Swaps in an antibody Fv modelled against a HicB-like antitoxin

The target is a bacterial HicB-like antitoxin domain-containing protein, whose residues appear without a prefix: MTKSYTYRTIIEPDGKFFHGYVPALSGCHTFGKTIAETKRHLKDAIEVYIESLIQEKKIIPSDASFESFETVSFPYPHKVYA

The starting Fv, with heavy (H:) and light (L:) chains each numbered sequentially, is: VH: QVQLQQPGTDLVKPGASVKLSCKASGYALTRYFIHWVKQRPGQGLEWIGNISMYYGSANQNEKFKNKATLTVDKSSSTAYMHLSSLTSEDSAVYYCAISMFMIEYWGQGTTLTVSS VL: DIVMTQSQKFMSTSVGDRVSVTCKASQNVQNFLAWYQQKPGQSPKALIYSANTRVSGVPDRFTGSGSGTDFTLTISDVQSEDLTEYFCEQLFHMPITFGGGTKLEIK

Structure prediction before any mutation:
Amino acid sequence: MTKSYTYRTIIEPDGKFFHGYVPALSGCHTFGKTIAETKRHLKDAIEVYIESLIQEKKIIPSDASFESFETVSFPYPHKVYA
Amino acid sequence: QVQLQQPGTDLVKPGASVKLSCKASGYALTRYFIHWVKQRPGQGLEWIGNISMYYGSANQNEKFKNKATLTVDKSSSTAYMHLSSLTSEDSAVYYCAISMFMIEYWGQGTTLTVSS
Amino acid sequence: DIVMTQSQKFMSTSVGDRVSVTCKASQNVQNFLAWYQQKPGQSPKALIYSANTRVSGVPDRFTGSGSGTDFTLTISDVQSEDLTEYFCEQLFHMPITFGGGTKLEIK
């Protein structure tokens, strides 16, 4: 039987590169030249991280975080009154 | 058990190029990065860049963009760093190091001397 | 580039003492901070990653603490082999950068 683990990942621009990390897995991160490459590297990093925890017989963290996005709008361009 | 083998020394002339090697053995995983780090006498460590052993893609420090080129030979688990247009400023110890999610194991370094 | 500052280049201590090495990042690096030990003529050895997690096989007397911009490596019950140099490293922002090092010396 296969046990699946699901984690939220974050990918941020970092100059000409992207930095990817996994908030629920402390220290689990990678870099890539594109978002797609960084996602591939993150999947590999998560797998290695979990394999390490299993080998050390440590608890595998779950990701219980909630995340949402909000959009707000402003009129633009905007008159400036002096 | 994990070993990163680097040649101990290399002596080259100014203006030349050199290709430094770093062979990984005893590491169980096939998907990892090799980092290259420069250390000059009396100075700190400088990150040159890393390269994915599996994908061959590199992330390089902009300071070394025109100095260093990183490559890998996946079949022999060997990473290479090509340094061009050598000057005395390039004389240093160059470490390779293996990383999964942090730099974990370091080679013993190659001491590069650039002199006429 | 993120500047990693170790304000004390040298620190004097004695065997059996408790000593703390500090490292300050110029920007928030979260917990993507590692500590290394380097003995003369040797390559760096990883001690701590993720700010506070010991690398397997590192003695319990080494502890890491802090997050964000301010980090500390604490060595309790200092041993003679601990009298060497320590570097911090941030792994959150490209390029990866290192602290200038702190050398522990016999008092």

All structures here are predicted, and every verdict on binding is computed from them rather than measured.

1. The first mutant carries L:S50->F in CDR-L2. The starting design, which serves as the template, has no reliable placement on the target, so the serine has no assignable partners. The swap is predicted to diminish binding. The mutant also fails to settle into a pose, leaving no contacts to explain the result.

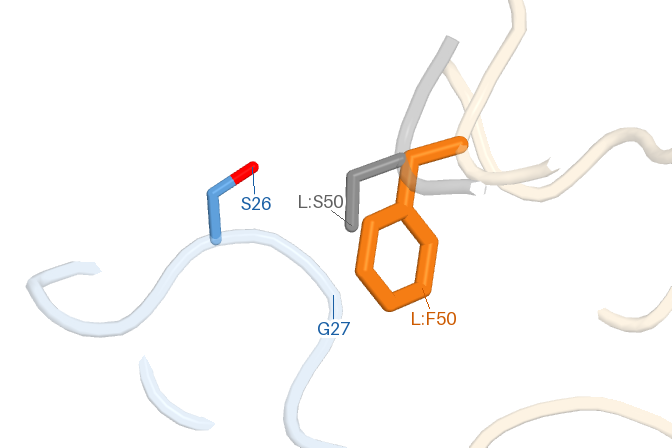
L:S50->F near target S26 and G27, with the old side chain gray, the new one orange and target residues blue. Only one of the repeated predictions is pictured each time, with dashes for its possible hydrogen bonds; the text follows the consensus of the predictions, so the two can differ.

2. This mutant combines H:Y55->F (CDR-H2), H:M100->G (CDR-H3), L:F32->L (CDR-L1) and L:S50->L, all at positions without known contacts. The modelled interface deteriorates. Docking remains uncertain, and no single swap can be blamed.

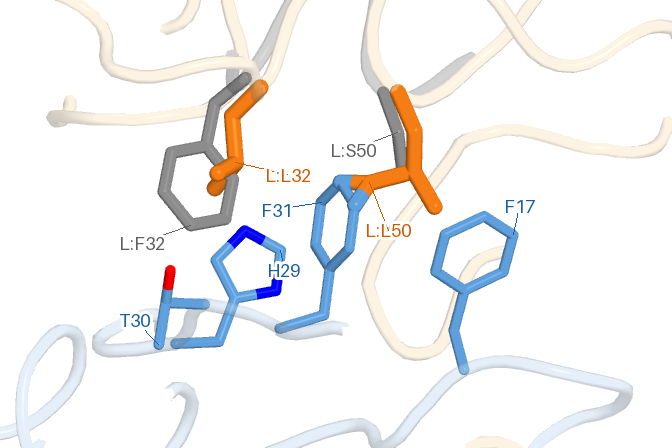
L:F32->L and L:S50->L with target F17, H29, T30 and F31, the old binder laid onto the new pose.

3. H:S52->Y (CDR-H2), L:Q30->K (CDR-L1), L:S50->L and L:M94->I (CDR-L3) are applied to the same unplaced template. Together they are predicted to diminish binding. Again no dependable pose emerges to suggest a cause.

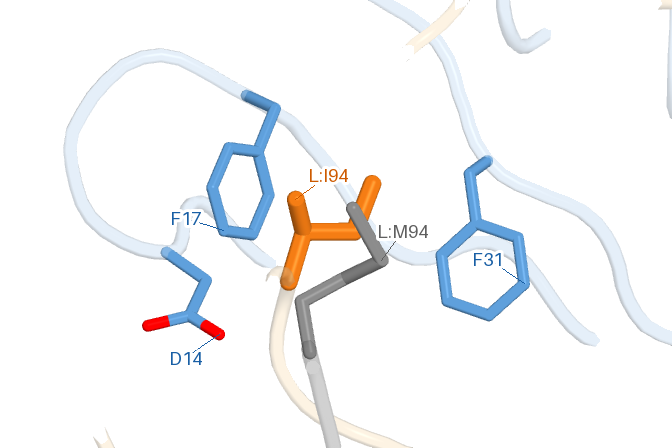
L:M94->I with target D14, F17 and F31.

4. H:S57->E replaces a CDR-H2 serine whose partners are likewise undefined. The modelled interface improves, and this mutant becomes the template. The Fv now adopts a confident pose, in which the glutamate forms a salt bridge with R40, hydrogen-bonds to H41 and rests against E37. Its longer, charged side chain probably anchors the loop to this helix well enough to outweigh repulsion from E37.

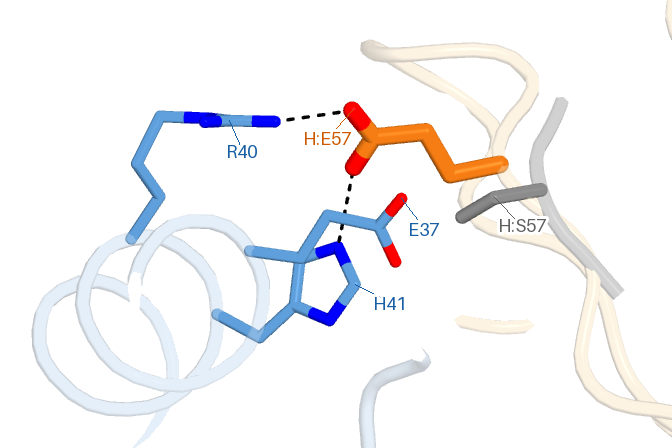
H:S57->E with target E37, R40 and H41.

5. H:S52->N alters a residue that grazes H41, while L:F32->Q removes a ring lying against Y21, G27 and H29. The pair is predicted to diminish binding. The asparagine still only grazes H41. The glutamine packs against H29 and hydrogen-bonds to it but gives up Y21 and G27, and H:N59 loses contact with F31. Loss of the broad aromatic surface is a plausible cause, though neither swap is tested alone.

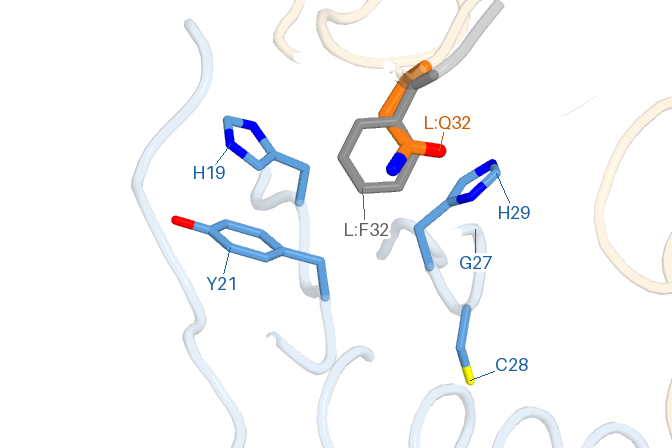
L:F32->Q with target H19, Y21, G27, C28 and H29.

6. Here the swaps are H:R31->K (CDR-H1), H:N59->S (CDR-H2), L:N31->P (CDR-L1) and L:S50->T. In the template, H:R31 lies against D44, H:N59 against F17 and F31, L:N31 hydrogen-bonds to S26, and L:S50 brushes S26 and G27. The modelled interface deteriorates. The lysine keeps D44 and adds a salt bridge with E47, H:Y55 gains a hydrogen bond to D44, and the threonine changes little. However, the serine no longer reaches F31, the proline makes no stable contact, and the L:L91 backbone loses its hydrogen bond to H29. These losses apparently outweigh the gains.

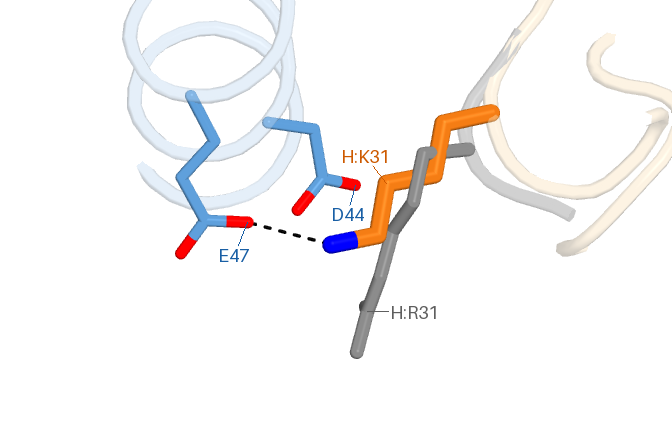
H:R31->K with target D44 and E47.

7. H:R31->Y changes only the arginine lying against D44. Binding is predicted to diminish. The tyrosine still packs on D44, and L:S50 even gains a hydrogen bond to S26, so the contacts alone do not explain the decline. A positive charge may simply suit the acidic surroundings of D44 and E47 better than a neutral ring.

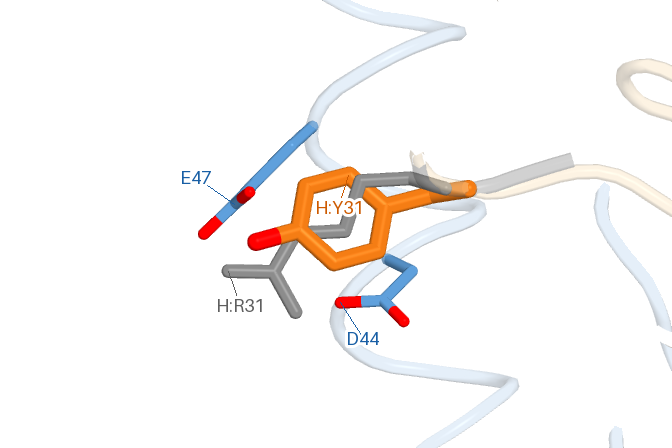
H:R31->Y with target D44 and E47.

8. H:Y55->F takes the hydroxyl from a ring that lies against R40 and H41, and H:N59->D charges a residue touching F17 and F31. The modelled interface deteriorates, and the Fv no longer docks with confidence. A carboxylate beside aromatic rings could be costly to desolvate, but the missing hydroxyl may also matter.

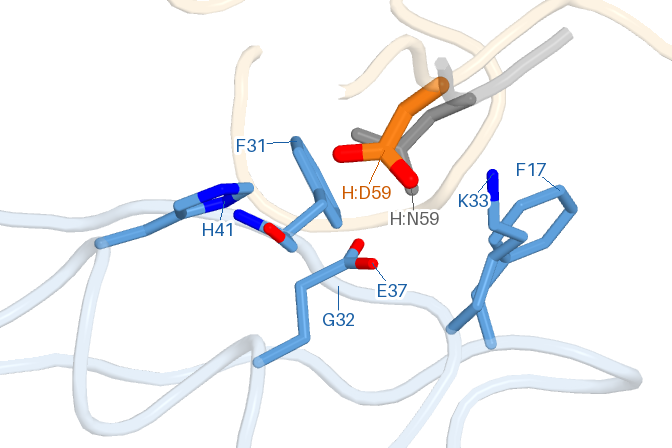
H:N59->D with target F17, F31, G32, K33, E37 and H41.

9. H:Y54->R and H:A58->D both fall in CDR-H2, where the tyrosine has no lasting contact and the alanine just reaches K33. This mutant is predicted to boost binding greatly and takes over as the template. The arginine packs against D44 and forms a salt bridge with it. The aspartate pairs with K33 through a salt bridge and a backbone hydrogen bond, and H:R31 now also lies against E47. Matching opposite charges at previously underused positions likely explains the gain, although the share of each swap is unknown.

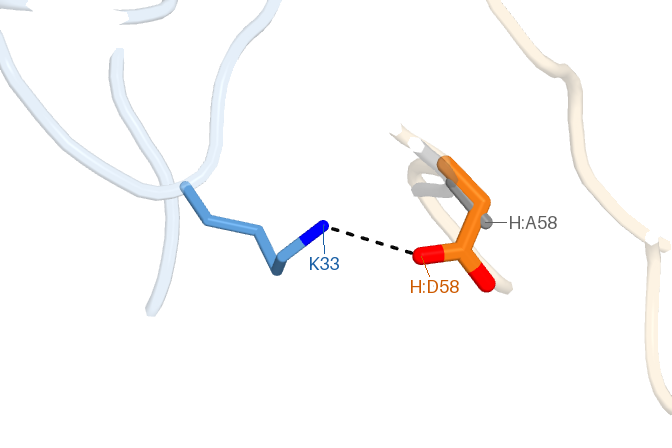
H:A58->D with target K33.

10. L:L91->T replaces a CDR-L3 leucine that packs on H29 and hydrogen-bonds to it through the backbone. The modelled interface is essentially unchanged, so the template stays. Threonine keeps these contacts and adds a side-chain hydrogen bond to H29, while L:F92 gains contact with Y21. Meanwhile L:F32 leaves H19 and L:S50 loses a hydrogen bond to the S26 backbone, which may cancel the benefit.

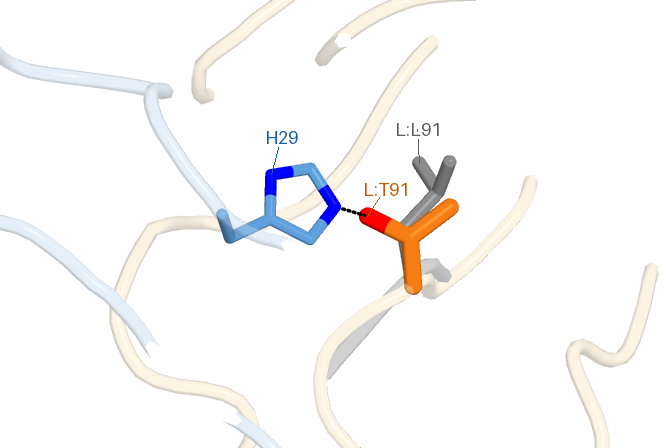
L:L91->T with target H29.

11. L:Q30->R replaces a glutamine in marginal contact with Y21. The swap is predicted to boost binding and is carried forward. The arginine forms a salt bridge with E12 and a hydrogen bond to Y21, probably because it has both the reach and the charge that glutamine lacks. Contacts also rearrange around S26 and G27, where H:M102 and L:S50 gain hydrogen bonds while L:N31 and L:F32 lose their hold.

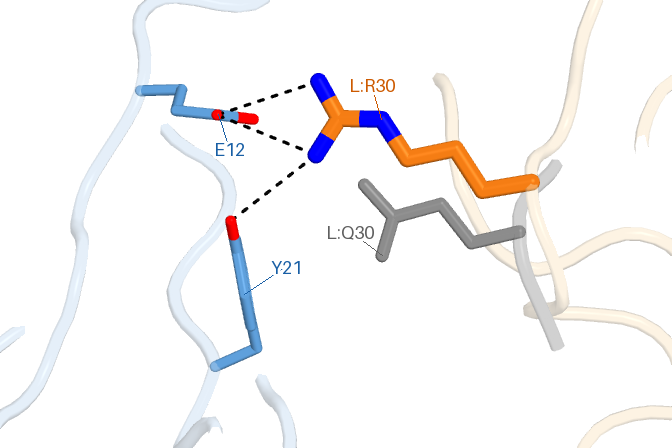
L:Q30->R with target E12 and Y21.

12. H:D58->V changes the partner of K33, and H:M102->Q changes a CDR-H3 residue that lies against G27 and H29 and shares a backbone hydrogen bond with G27. The modelled interface deteriorates. Valine retains the backbone bond to K33 but cannot form the salt bridge, and the glutamine only skims G27. Hydrogen bonds from L:R30 to Y21 and from L:S50 to S26 also disappear. The lost charge pair and the lost nonpolar packing could both contribute.

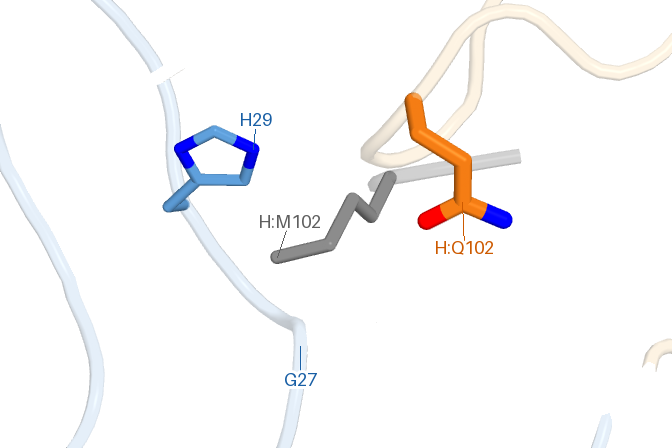
H:M102->Q with target G27 and H29.

13. L:M94->L replaces a methionine that lies against F17 and F31 and hydrogen-bonds to D14 through its backbone. Predicted binding stays about level, and the template is retained. Leucine reproduces these contacts, although L:I96 loses touch with F31. Either hydrophobic side chain seems adequate for this aromatic patch.

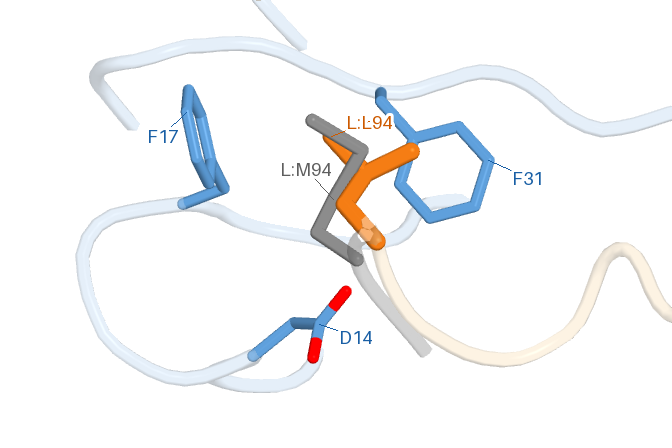
L:M94->L with target D14, F17 and F31.

14. H:E57->W replaces the glutamate engaging E37, R40 and H41, and H:M100->I replaces a methionine resting on V48. Binding is predicted to diminish. The pose shifts, with the tryptophan packing on H41 and D44 and hydrogen-bonding to D44, and the isoleucine only grazing Y49 and S52. H:F33 gains A45 and V48, and H:R54 pairs with E47, but H:R31 loses both D44 and E47. Giving up the R40 salt bridge may be what lets the Fv slide.

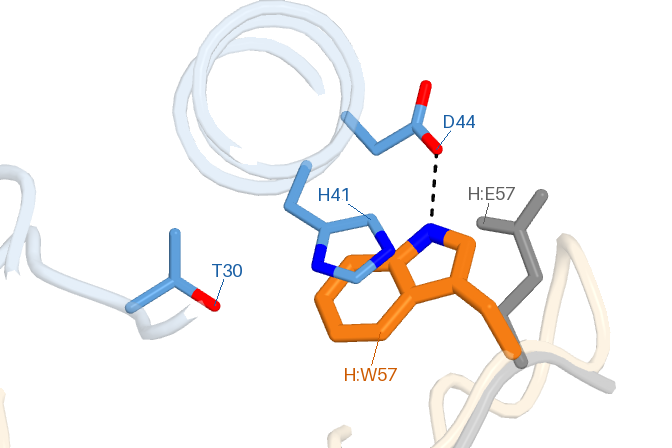
H:E57->W with target T30, H41 and D44, the old binder laid onto the new pose.

15. This mutant joins H:M100->N and H:I103->H in CDR-H3 with L:L91->T and L:F92->G in CDR-L3. Beforehand, H:M100 rests on V48, H:I103 has no stable partner, L:L91 engages H29 and L:F92 lies against H19. The modelled interface improves, and all four swaps enter the template. The asparagine packs on S52 and hydrogen-bonds to it through the backbone, and the threonine hydrogen-bonds to H29. The histidine only brushes E56, as the glycine does H19 and F31. H:F101 gains C28 and A45, while H:M102 trades G27 for Y49 and L:S50 loses its bond to S26. A closer fit of CDR-H3 against the helix is a likely explanation. No swap can be credited individually, and L:L91->T alone made little difference earlier.

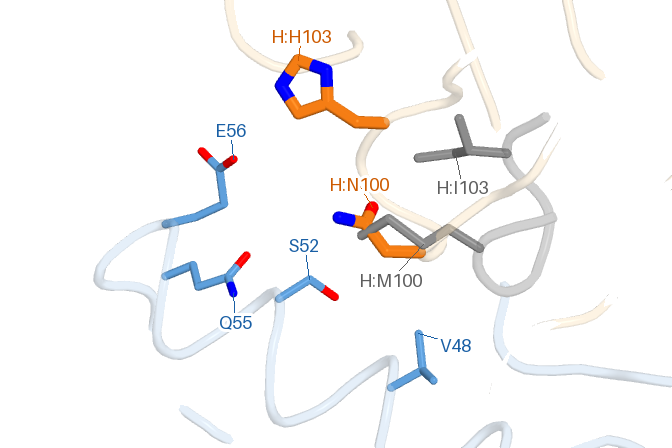
H:M100->N and H:I103->H with target V48, S52, Q55 and E56.

16. L:M94->L is applied to the updated template, where the methionine still touches D14, F17 and F31. The modelled interface holds steady, and the swap is not kept. Leucine preserves both the aromatic packing and the backbone bond to D14, again suggesting that the two residues are interchangeable here.

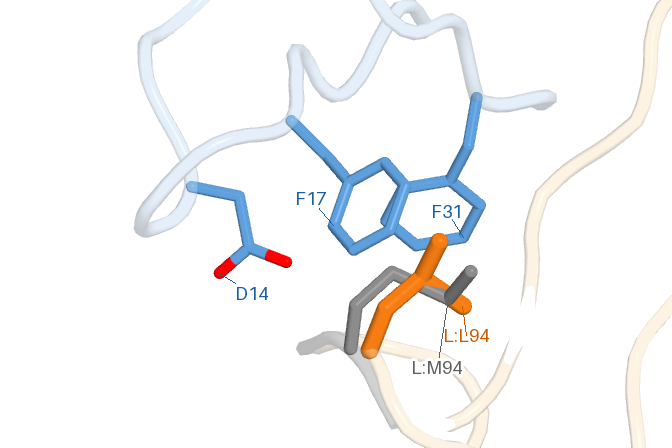
L:M94->L with target D14, F17 and F31.

17. H:Y32->L replaces a CDR-H1 tyrosine lying against V48. Little change in binding is predicted, so the template stands. Leucine also packs on V48, which H:R31 now touches too, while H:N100 loses its packing on S52. Nonpolar contact, more than the ring or its hydroxyl, appears to be what this position supplies.

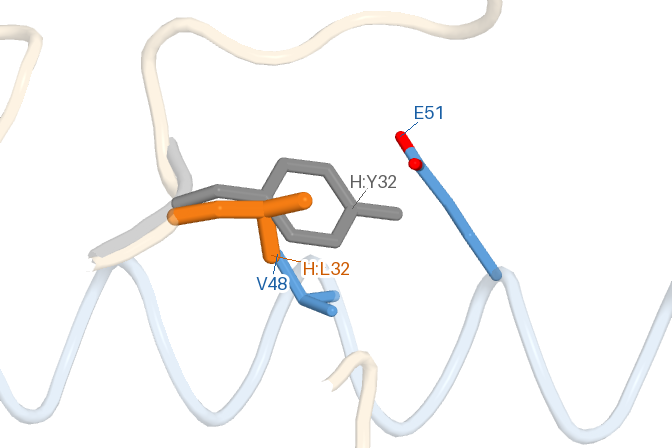
H:Y32->L with target V48 and E51.

18. The swaps are H:D58->K, H:N59->V, H:F101->V and L:R30->N. In the template, H:D58 pairs with K33, and H:N59 touches F17 and F31 and hydrogen-bonds to the F31 backbone. H:F101 lies against C28, A45, V48 and Y49, while L:R30 pairs with E12 and hydrogen-bonds to H19. The modelled interface deteriorates. The lysine scarcely contacts the like-charged K33, and the asparagine has no stable partner. H:V59 adds packing on G32 but lacks the hydrogen bond, H:V101 reaches only G27 and Y49, and H:N100 moves from S52 to V48. Broken salt bridges and reduced hydrophobic contact probably share responsibility.

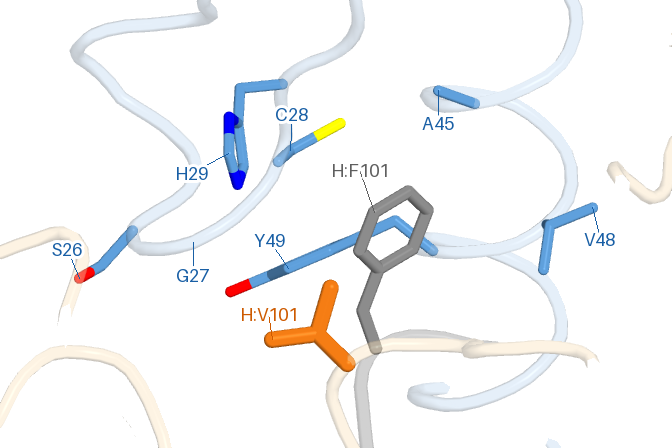
H:F101->V with target S26, G27, C28, H29, A45, V48 and Y49.

The best design is mutant 15, which docks confidently and is predicted to bind far better than the start. It carries H:Y54->R, H:S57->E, H:A58->D, H:M100->N, H:I103->H, L:Q30->R, L:L91->T and L:F92->G.

Its sequence is: VH: QVQLQQPGTDLVKPGASVKLSCKASGYALTRYFIHWVKQRPGQGLEWIGNISMRYGEDNQNEKFKNKATLTVDKSSSTAYMHLSSLTSEDSAVYYCAISNFMHEYWGQGTTLTVSS VL: DIVMTQSQKFMSTSVGDRVSVTCKASQNVRNFLAWYQQKPGQSPKALIYSANTRVSGVPDRFTGSGSGTDFTLTISDVQSEDLTEYFCEQTGHMPITFGGGTKLEIK

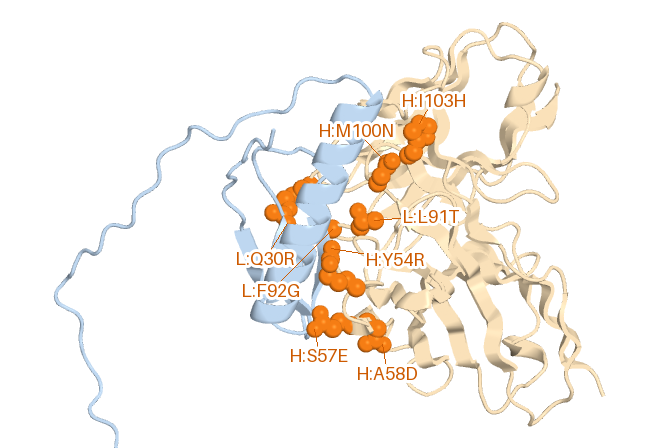
The final complex, with the target pale blue, the binder pale orange and side chains that differ from the start shown as orange spheres.

For this target, the predictions favor complementary charges around a hydrophobic center. Acidic H:E57 and H:D58 meet R40 and K33, and framework H:E62 meets K16. Arginine suits H:54 opposite D44, H:31 opposite E47 and E51, and L:30 opposite E12. The individual evidence is clearest for H:E57, L:R30 and H:R31, each tested by a single swap.

The nonpolar surfaces favor large side chains, with H:F101 on C28, A45, V48 and Y49, H:M102 on Y49, S52 and L53, and L:F32 across H19, Y21 and H29. Leucine does about as well as methionine at L:94 and as tyrosine at H:32. Neutral polar residues complete the modelled interface, with H:N59 at F31, H:N100 at S52, L:T91 at H29 and L:H93 at D14.

The predictions argue against neutralizing or reversing the paired charges, shrinking the large hydrophobic residues or making them polar, and replacing H:N59, though most of these warnings rest on combined swaps. An added hydrogen bond or salt bridge tends not to help when established contacts are lost along the way.